Designing a minibinder against a nucleotidyltransferase domain

How can a small protein grip a surface where acidic side chains lie beside exposed aromatic rings? Carboxylates are costly to strip of water unless they receive polar partners, whereas rings invite nonpolar cover. This was the problem posed by a site on the nucleotidyltransferase domain-containing protein of Anaerovibrio slackiae.

The target sequence was: MPDYRSIMDKYIYKLQEIYGSKMKAVILYGSYARGDYTAESDIDIMLLVDMPDKEISKLFAKTSDMTYDFNFDNHIDISLIVKDINQFYKWVMVHPFYQNVQKEGVVLYGAA

The starting minibinder, 91 residues long, was: MDEEIKEIIDYAIRRLERLLPRFKDDKEAREVIEKLLKIFEYFAKKGPDNVSVVFSSIEKIGKNSKNNSKVRRIVRAAKRFIKEIESVEYD

Here is the predicted structure of the unmutated complex.
């Protein structure tokens, strides 16, 4: 796992180039967070940003292009979901997917 | 259909179309991309209520092409679009 941590640091840096100060958290979830991943498993990442869904949508193509190129260039399979941090915390009490991310998630990056 | 979901589906279609020239010498990869395009076009027409059918169709393509690592990665990328759509449905 040391090798994917180095690759993840590079990926987080590229996310920061896109989102800047709006980037609030990068959370690992799914099989990598639980420890039951295989070589065929995606690395499931949630990026929490301080911006409304409309602004996230404007950056969707840029973020997706970066992630697909990064995956291809580094022979890795990152699955990214970007969410408004305010919506995440607003709905986490009732939203099963957000509850799972909060419960099992491992924080890879957190802004002060 | 939710505009954000439509945006993801439209992007998936455009991304898959951009991949075709990169696989000129790989007939299996091109056939897989063309099948995936048909699936996402169907998804765009029928809407998100069909997400499990769409995912199952993508899974079947992956199983039928297990000997081509490039195809497996294309199929995984297609599945990631489904995960993104599912995340919008829970907002």
């Amino acid at each position: 796992m040391p090798d994917y941590r180095s690759i993840m640091d590079k990926y987080i840096y590229k996310l920061q180039e896109i989102y800047g100060s709006k980037m609030k958290a990068v959370i690992l979830y799914g099989s990598y967070a639980r420890g039951d991943y295989t070589a065929e498993s995606d690395i499931d990442i949630m990026l929490l940003v301080d911006m409304p869904d409309k602004e996230i949508s404007k950056l969707f193509a840029k973020t997706s292009d970066m992630t697909y190129d990064f995956n291809f260039d580094n022979h890795i399979d990152i699955s990214l979901i970007v969410k408004d941090i305010n919506q995440f915390y607003k709905w986490v009490m009732v939203h099963p997917f957000y509850q799972n991310v909060q419960k099992e998630g491992v924080v890879l990056y957190g802004a002060a | 259909m939710d505009e954000e979901i439509k945006e993801i589906i439209d992007y998936a279609i455009r991304r898959l179309e951009r991949l075709l020239p990169r696989f000129k010498d790989d007939k299996e990869a091109r056939e897989v991309i063309e099948k995936l395009l048909k699936i996402f076009e169907y998804f765009a027409k029928k809407g998100p209520d069909n997400v499990s059918v769409v995912f199952s169709s993508i899974e079947k393509i992956g199983k039928n092409s297990k000997n081509n690592s490039k195809v497996r990665r294309i199929v995984r990328a297609a599945k990631r679009f489904i995960k993104e759509i599912e995340s919008v449905e829970y907002d």

All structures, and all verdicts on whether binding improved, weakened or held, came from computation rather than experiment.

In the starting model, the binder's helix 1 lay against a target helix bearing Phe60, Asp65 and Tyr68. Its helix 4 presented basic side chains to the target's Glu40, Asp42, Asp44 and Asp77. Each mutant was made from, and compared with, the best design so far, called the reference. Substitutions always refer to the binder.

The first mutant combined Arg22Glu, Arg72Gln, Arg80Lys and Lys83Glu, and predicted affinity fell sharply. In the binder, Arg72 had paired with target Glu40, Arg80 with target Asp42 and Asp77, and Lys83 with target Asp42 and Asp44, while Arg22 only grazed the surface. The mutant could not be placed reliably. Making the binder more negative beside an acidic patch was a plausible cause, although no single substitution could be blamed.

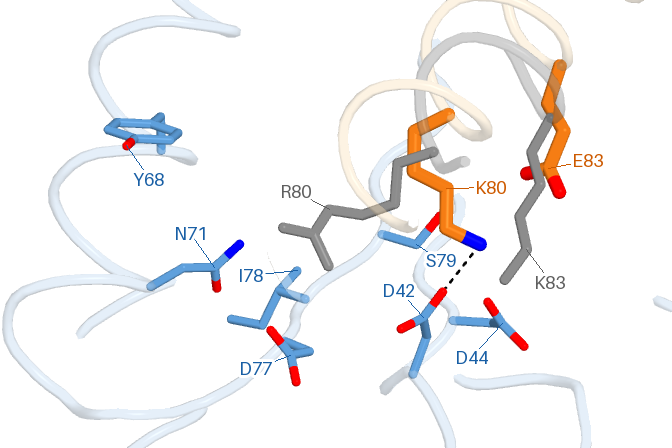
Arg80Lys and Lys83Glu near target Asp42, Asp44 and Asp77, with old side chains in gray, new ones in orange and target residues in blue. The close-ups each come from a single predicted structure, whose polar contacts are dashed; a bond that most other predictions lack is treated as absent in the text.

Arg15His, Ala77His, Arg80Asn and Phe81Tyr together were computed to be unfavorable. Binder Arg15 had formed salt bridges with target Asp65 and Asp69, and binder Phe81 had rested against target Tyr68, with binder Ala77 nearby. No dependable complex emerged, so the loss of the arginines' charges and crowding at position 77 remained only possible explanations.

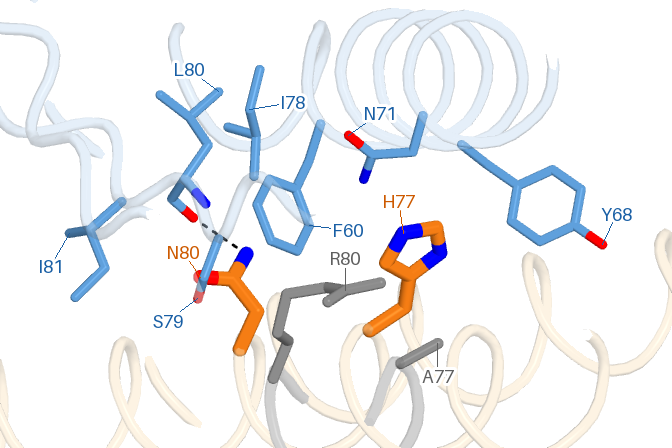
Arg80Asn and Ala77His, with target Tyr68, Asn71 and Ser79.

With Glu84Asn, predicted affinity rose. The glutamate had scarcely reached target Phe60 and Leu80, whereas the asparagine made a hydrogen bond to the backbone of Leu80. An amide can both donate and accept hydrogen bonds, and shedding a negative charge may also have suited this acidic target. This mutant became the reference.

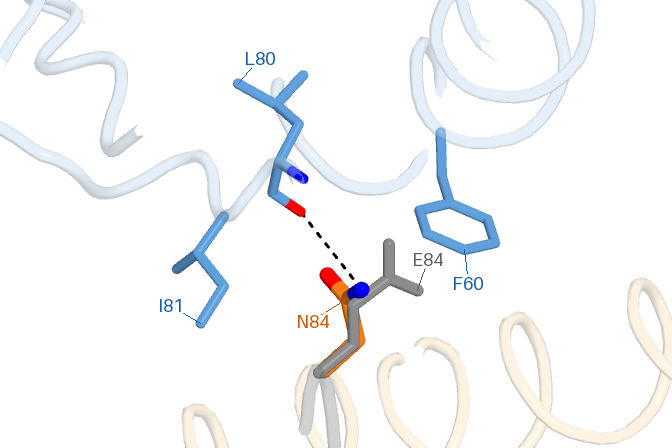
Glu84Asn beside target Phe60, Leu80 and Ile81.

Arg72Lys left predicted affinity essentially unchanged. Lysine kept the salt bridge to target Glu40, suggesting that either positive group could serve there. The reference retained arginine.

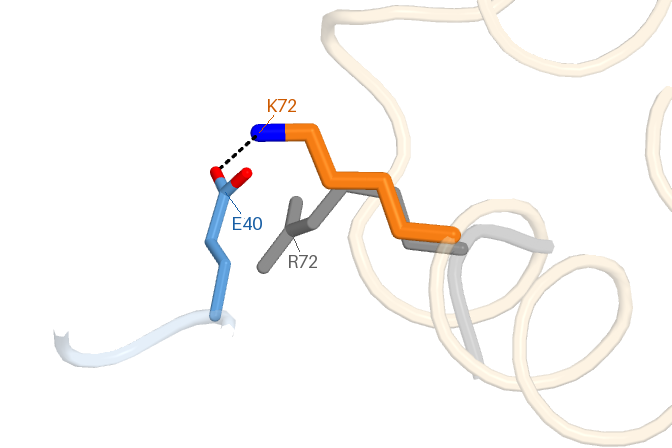
Arg72Lys and target Glu40.

Ser87Thr was computed to be neutral and was not adopted. Threonine preserved the packing against target Ile81 and the main-chain hydrogen bond to target Lys83, and also reached target Phe97. Elsewhere, binder Glu4 stopped packing against target Asp53. An added contact did not guarantee a net gain.

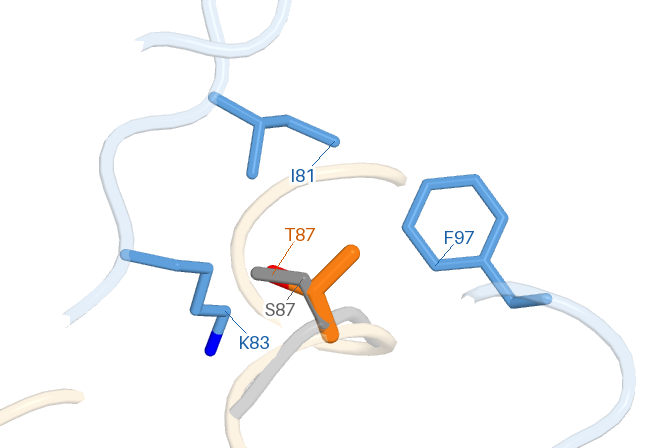
Ser87Thr among target Ile81, Lys83 and Phe97.

Glu4Ser, Arg72Phe, Ser87Asn and Tyr90Arg together lowered predicted affinity steeply. The substitutions replaced the binder's partners for target Asp53, Glu40, Ile81 and His95, respectively, and left its position uncertain. Phenylalanine could not reproduce the salt bridge to Glu40, but its share of the damage was unknown.

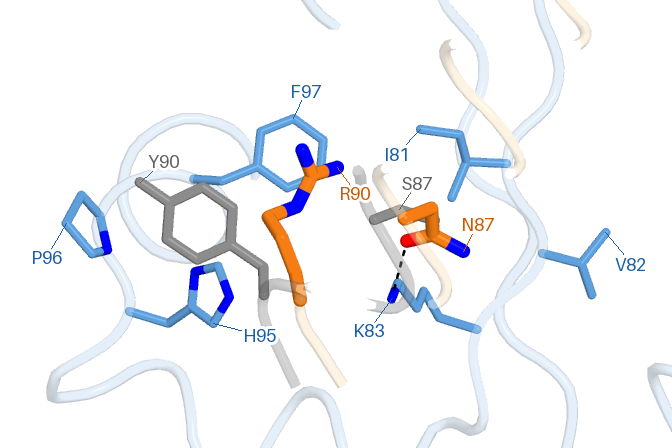
Tyr90Arg and Ser87Asn, with target Ile81, Lys83, His95 and Phe97.

The combination of Tyr11Leu, Arg76Leu, Lys83Ala and Ser87Pro was computed to be strongly unfavorable. Binder Tyr11 had hydrogen-bonded to target Asp65, and binder Arg76 and Lys83 had paired with the aspartate cluster. Their nonpolar replacements could do neither, and proline may have distorted helix 4. No trustworthy arrangement was available to distinguish these effects.

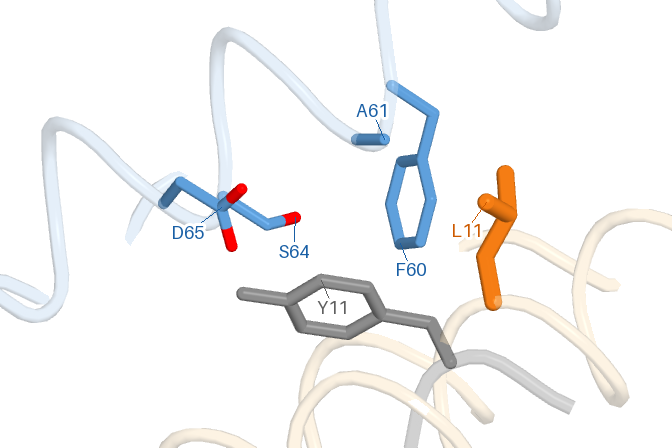
Tyr11Leu against target Phe60, Ala61, Ser64 and Asp65.

Arg15Glu alone caused a large fall in predicted affinity. Arginine had paired with target Asp65 and lain against target Tyr68. Glutamate lost both interactions and put its own negative charge close to Asp65, making repulsion a likely contributor.

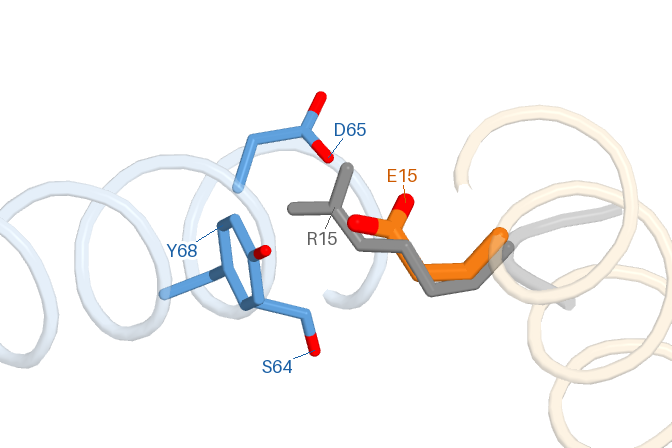
Arg15Glu near target Ser64, Asp65 and Tyr68.

Predicted affinity fell with Ile8Arg. Both side chains touched target Phe60, but binder Glu7 lost its contact with that ring, and new contacts elsewhere did not compensate. A compact hydrocarbon probably suited this spot better than a long, charged chain.

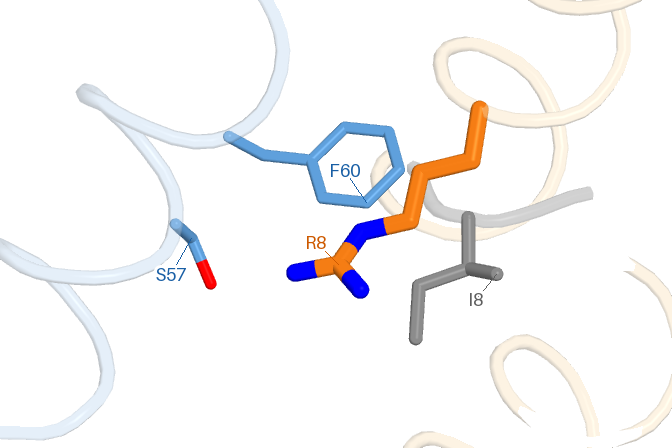
Ile8Arg beside target Ser57 and Phe60.

Lys83Met was computed to be highly unfavorable. The binder's lysine had formed a salt bridge with target Asp44, and the mutant had no convincing bound position. Since methionine is similar in shape but uncharged, the charge appeared important in this reference.

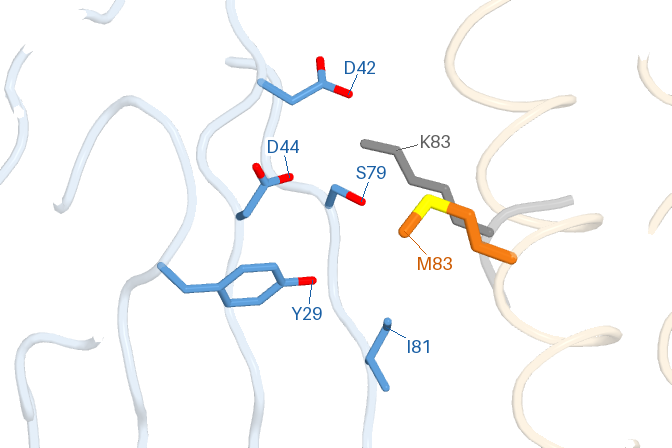
Lys83Met, with target Tyr29, Asp42, Asp44 and Ile81.

When Arg18His, Arg76His, Arg80Leu and Asp91Asn were introduced together, predicted affinity dropped greatly. Every replaced residue had made a salt bridge: Arg18 to target Asp65, Arg76 and Arg80 to target Asp42 and Asp77, and Asp91 to target Lys83. Lost charge pairing was a reasonable inference, though the complex was too uncertain to inspect.

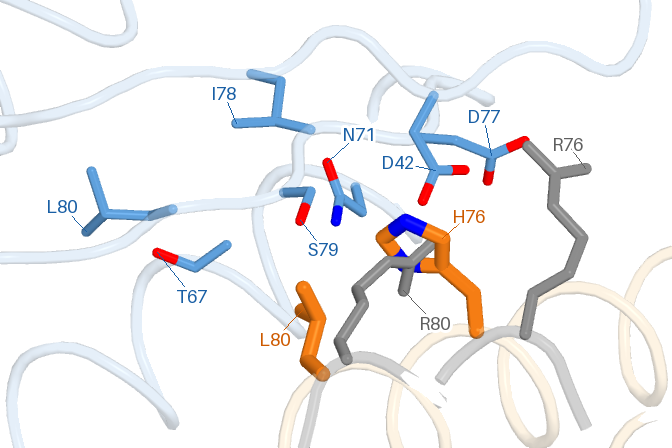
Arg76His and Arg80Leu near target Asp42, Asp77 and Ser79.

Tyr11Met sent predicted affinity far below that of the reference. Tyrosine had packed along target Phe60, Ala61, Ser64 and Asp65, hydrogen-bonding to both the side chain and backbone of Asp65. The mutant yielded no reliable structure of the complex. Methionine lacks both the broad ring and the hydroxyl, and either loss could have mattered.

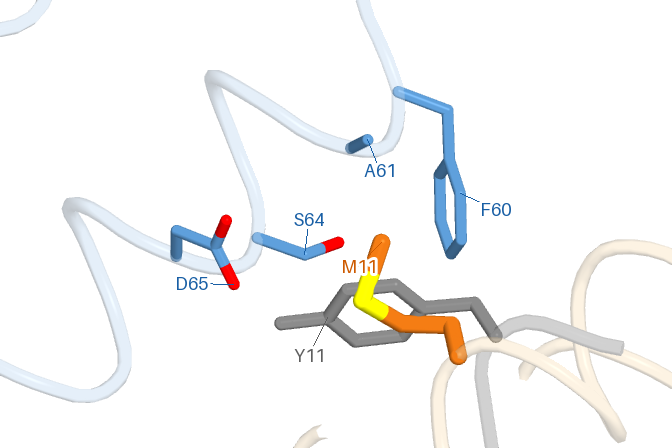
Tyr11Met alongside target Phe60, Ala61, Ser64 and Asp65.

A mutant carrying Glu4Arg, Ile8Lys, Lys83Met and Val88Asp was computed to be very unfavorable. Binder Glu4 had sat by target Asp53, binder Ile8 had touched target Phe60, and binder Val88 had brushed target Lys83. The new contacts could not be established. Because Lys83Met had already been severely damaging alone, the result said little about its companions.

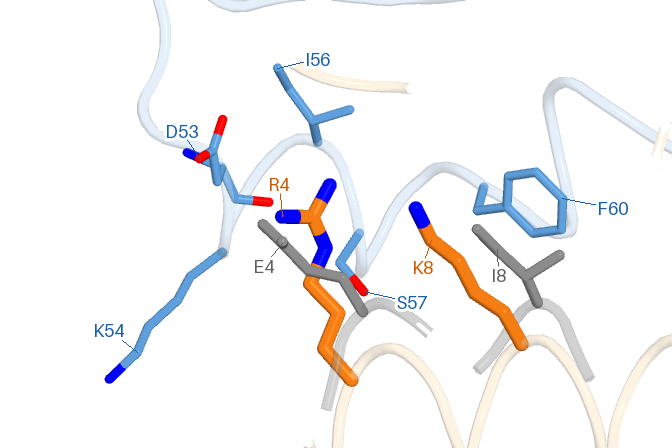
Glu4Arg and Ile8Lys, overlaid on the earlier design's pose, with target Asp53, Ser57 and Phe60.

Tyr90Met raised predicted affinity. Tyrosine had leaned on target His95 and made a main-chain hydrogen bond to it, whereas methionine settled against target Phe97 and Tyr98. Its flexible, sulfur-containing chain plausibly fitted these rings better. Binder Glu4 also lost its close approach to the like charge of target Asp53. The new reference carried Asn84 and Met90.

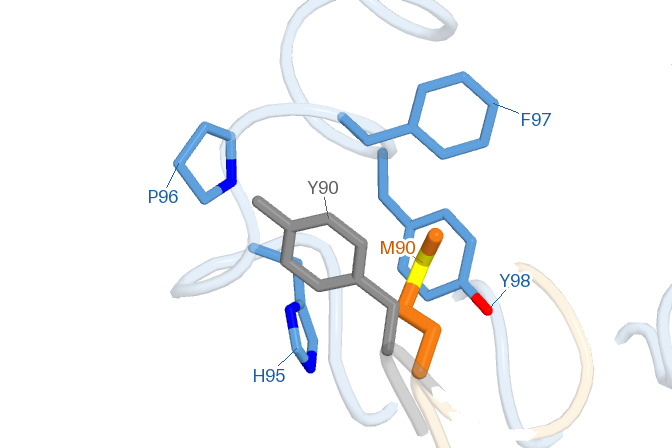
Tyr90Met among target His95, Pro96, Phe97 and Tyr98.

Arg15Lys made no appreciable difference to predicted affinity, and the reference stood. Lysine stayed against target Tyr68 but lacked the salt bridge to target Asp65. Set beside the glutamate result, this suggested that the bridge itself was dispensable as long as packing and a compatible charge remained.

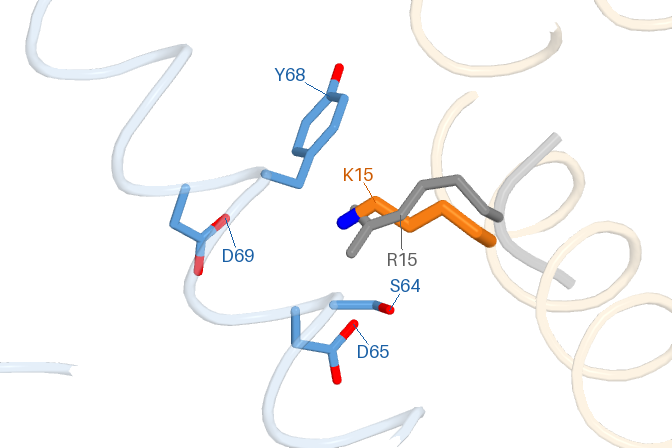
Arg15Lys near target Asp65, Tyr68 and Asp69.

For Ile8Met, predicted affinity fell a long way. Methionine still touched target Phe60, so the local contacts did not explain the loss. Farther off, amid some gains, binder Lys83 lost its interactions with target Tyr29, Asp44 and Ile81. Replacing the branched isoleucine may have altered how the whole binder sat.

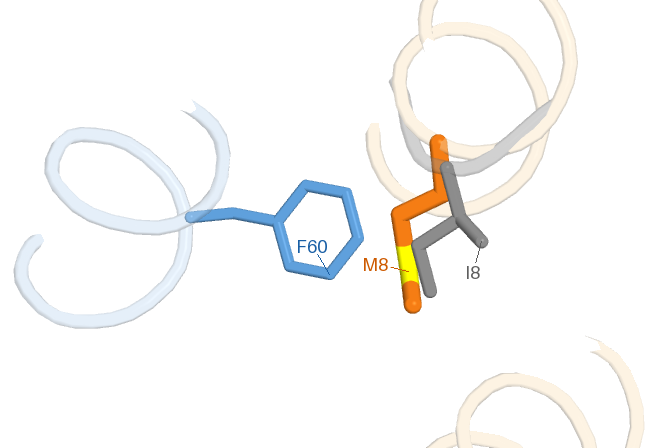
Ile8Met and target Phe60.

Glu4Met, Arg15Lys, Tyr42Glu and Phe81Leu together produced a large rise in predicted affinity. Where Glu4 had packed against target Ser57, Met4 also reached target Ile56 and Phe60. Lys15 held arginine's contacts with target Asp65 and Tyr68, Leu81 touched target Phe60 as Phe81 had in the reference, and binder position 42 had no consistent target contact before or after. Helix 4 also gained packing against target Tyr68, Phe72 and Asp77 while giving up some other contacts. Exchanging an acid for nonpolar cover at position 4 was an attractive explanation, but it was never tested alone. All four substitutions entered the reference.

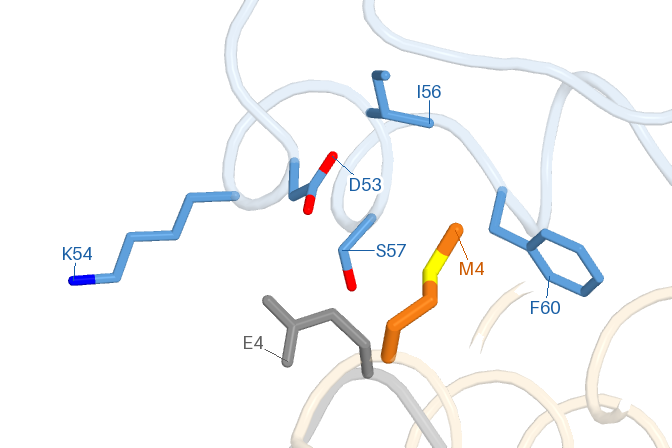
Glu4Met, with target Asp53, Ile56, Ser57 and Phe60.

Predicted affinity held steady with Lys83Leu, which was not carried forward. Leucine gave up the salt bridge to target Asp42 and found no lasting partner. This contrasted with Lys83Met, but that substitution had removed a bridge to target Asp44 in an earlier reference. The value of this lysine therefore seemed to depend on the surrounding interface, although a difference between leucine and methionine could not be excluded.

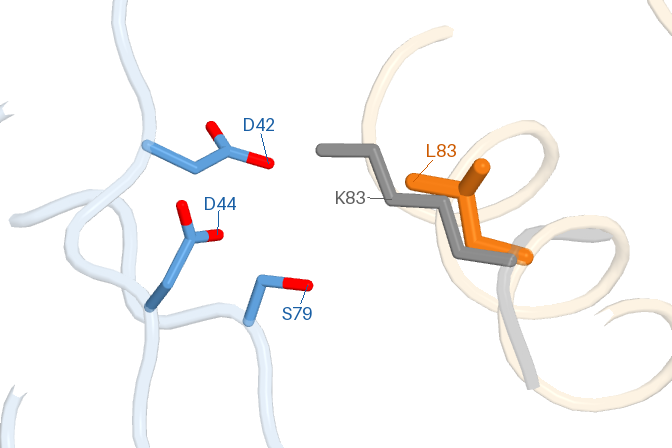
Lys83Leu near target Asp42, Asp44 and Ser79.

Asn84Leu was computed to be strongly unfavorable. Leucine retained contact with target Phe60, but its side chain could not hydrogen-bond to the backbone of target Leu80. Binder Lys83 also lost target Asp42, and binder Ser87 lost target Ile81 and Lys83. Having outperformed both glutamate and leucine, asparagine appeared to hold this stretch of helix 4 in place through its amide.

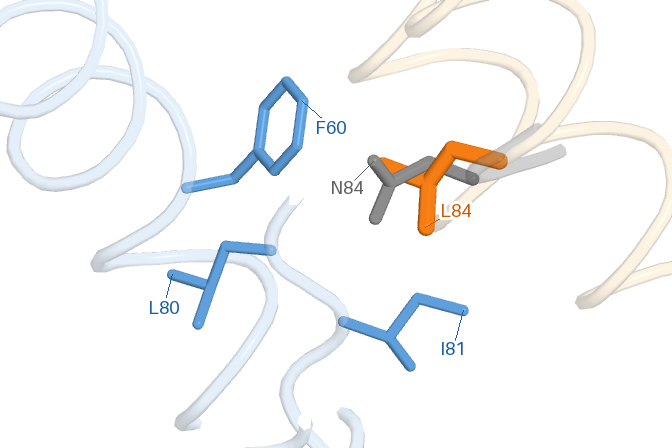
Asn84Leu beside target Phe60, Leu80 and Ile81.

The best design overall carried Glu4Met, Arg15Lys, Tyr42Glu, Phe81Leu, Glu84Asn and Tyr90Met. Its predicted affinity was far above that of the start, and its interface was modelled with confidence.

Its sequence was: MDEMIKEIIDYAIRKLERLLPRFKDDKEAREVIEKLLKIFEEFAKKGPDNVSVVFSSIEKIGKNSKNNSKVRRIVRAAKRLIKNIESVEMD

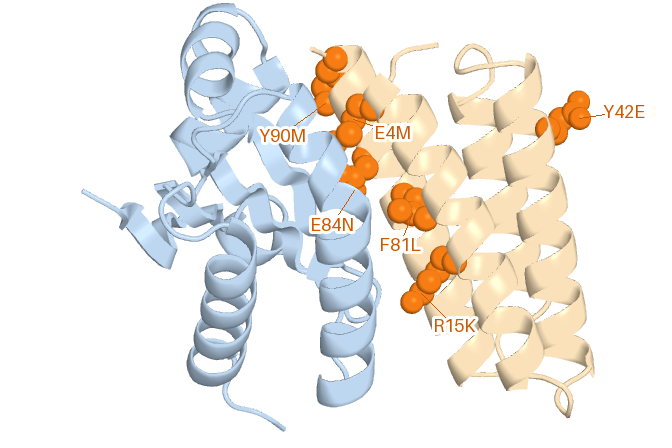
The whole final complex, with the target in pale blue, the binder in pale orange and side chains that differ from the start as orange spheres.

On helix 1, the predictions favored nonpolar cover for target Phe60 next to polar partners for target Asp65. That meant isoleucine at binder position 8, tyrosine at 11 and arginine or lysine at 15. Methionine at 4, like leucine at 81 on helix 4, also covered Phe60, but these were supported only as part of a group.

On helix 4, the predictions favored asparagine at 84 to meet the target's backbone and methionine at 90 against target Phe97, with serine or threonine at 87 and either arginine or lysine at 72. Binder Arg76 and Arg80 paired with target Asp42 and Asp77 and seemed worth keeping, although they were only replaced in combinations. Lysine at binder position 83 was the safer choice, even though one reference tolerated its loss.

The changes to avoid, according to the predictions, were an acid at position 15, wholesale removal of the positive charges facing the aspartates, methionine in place of the tyrosine at 11, a long flexible chain at 8, and an acid or leucine in place of the amide at 84.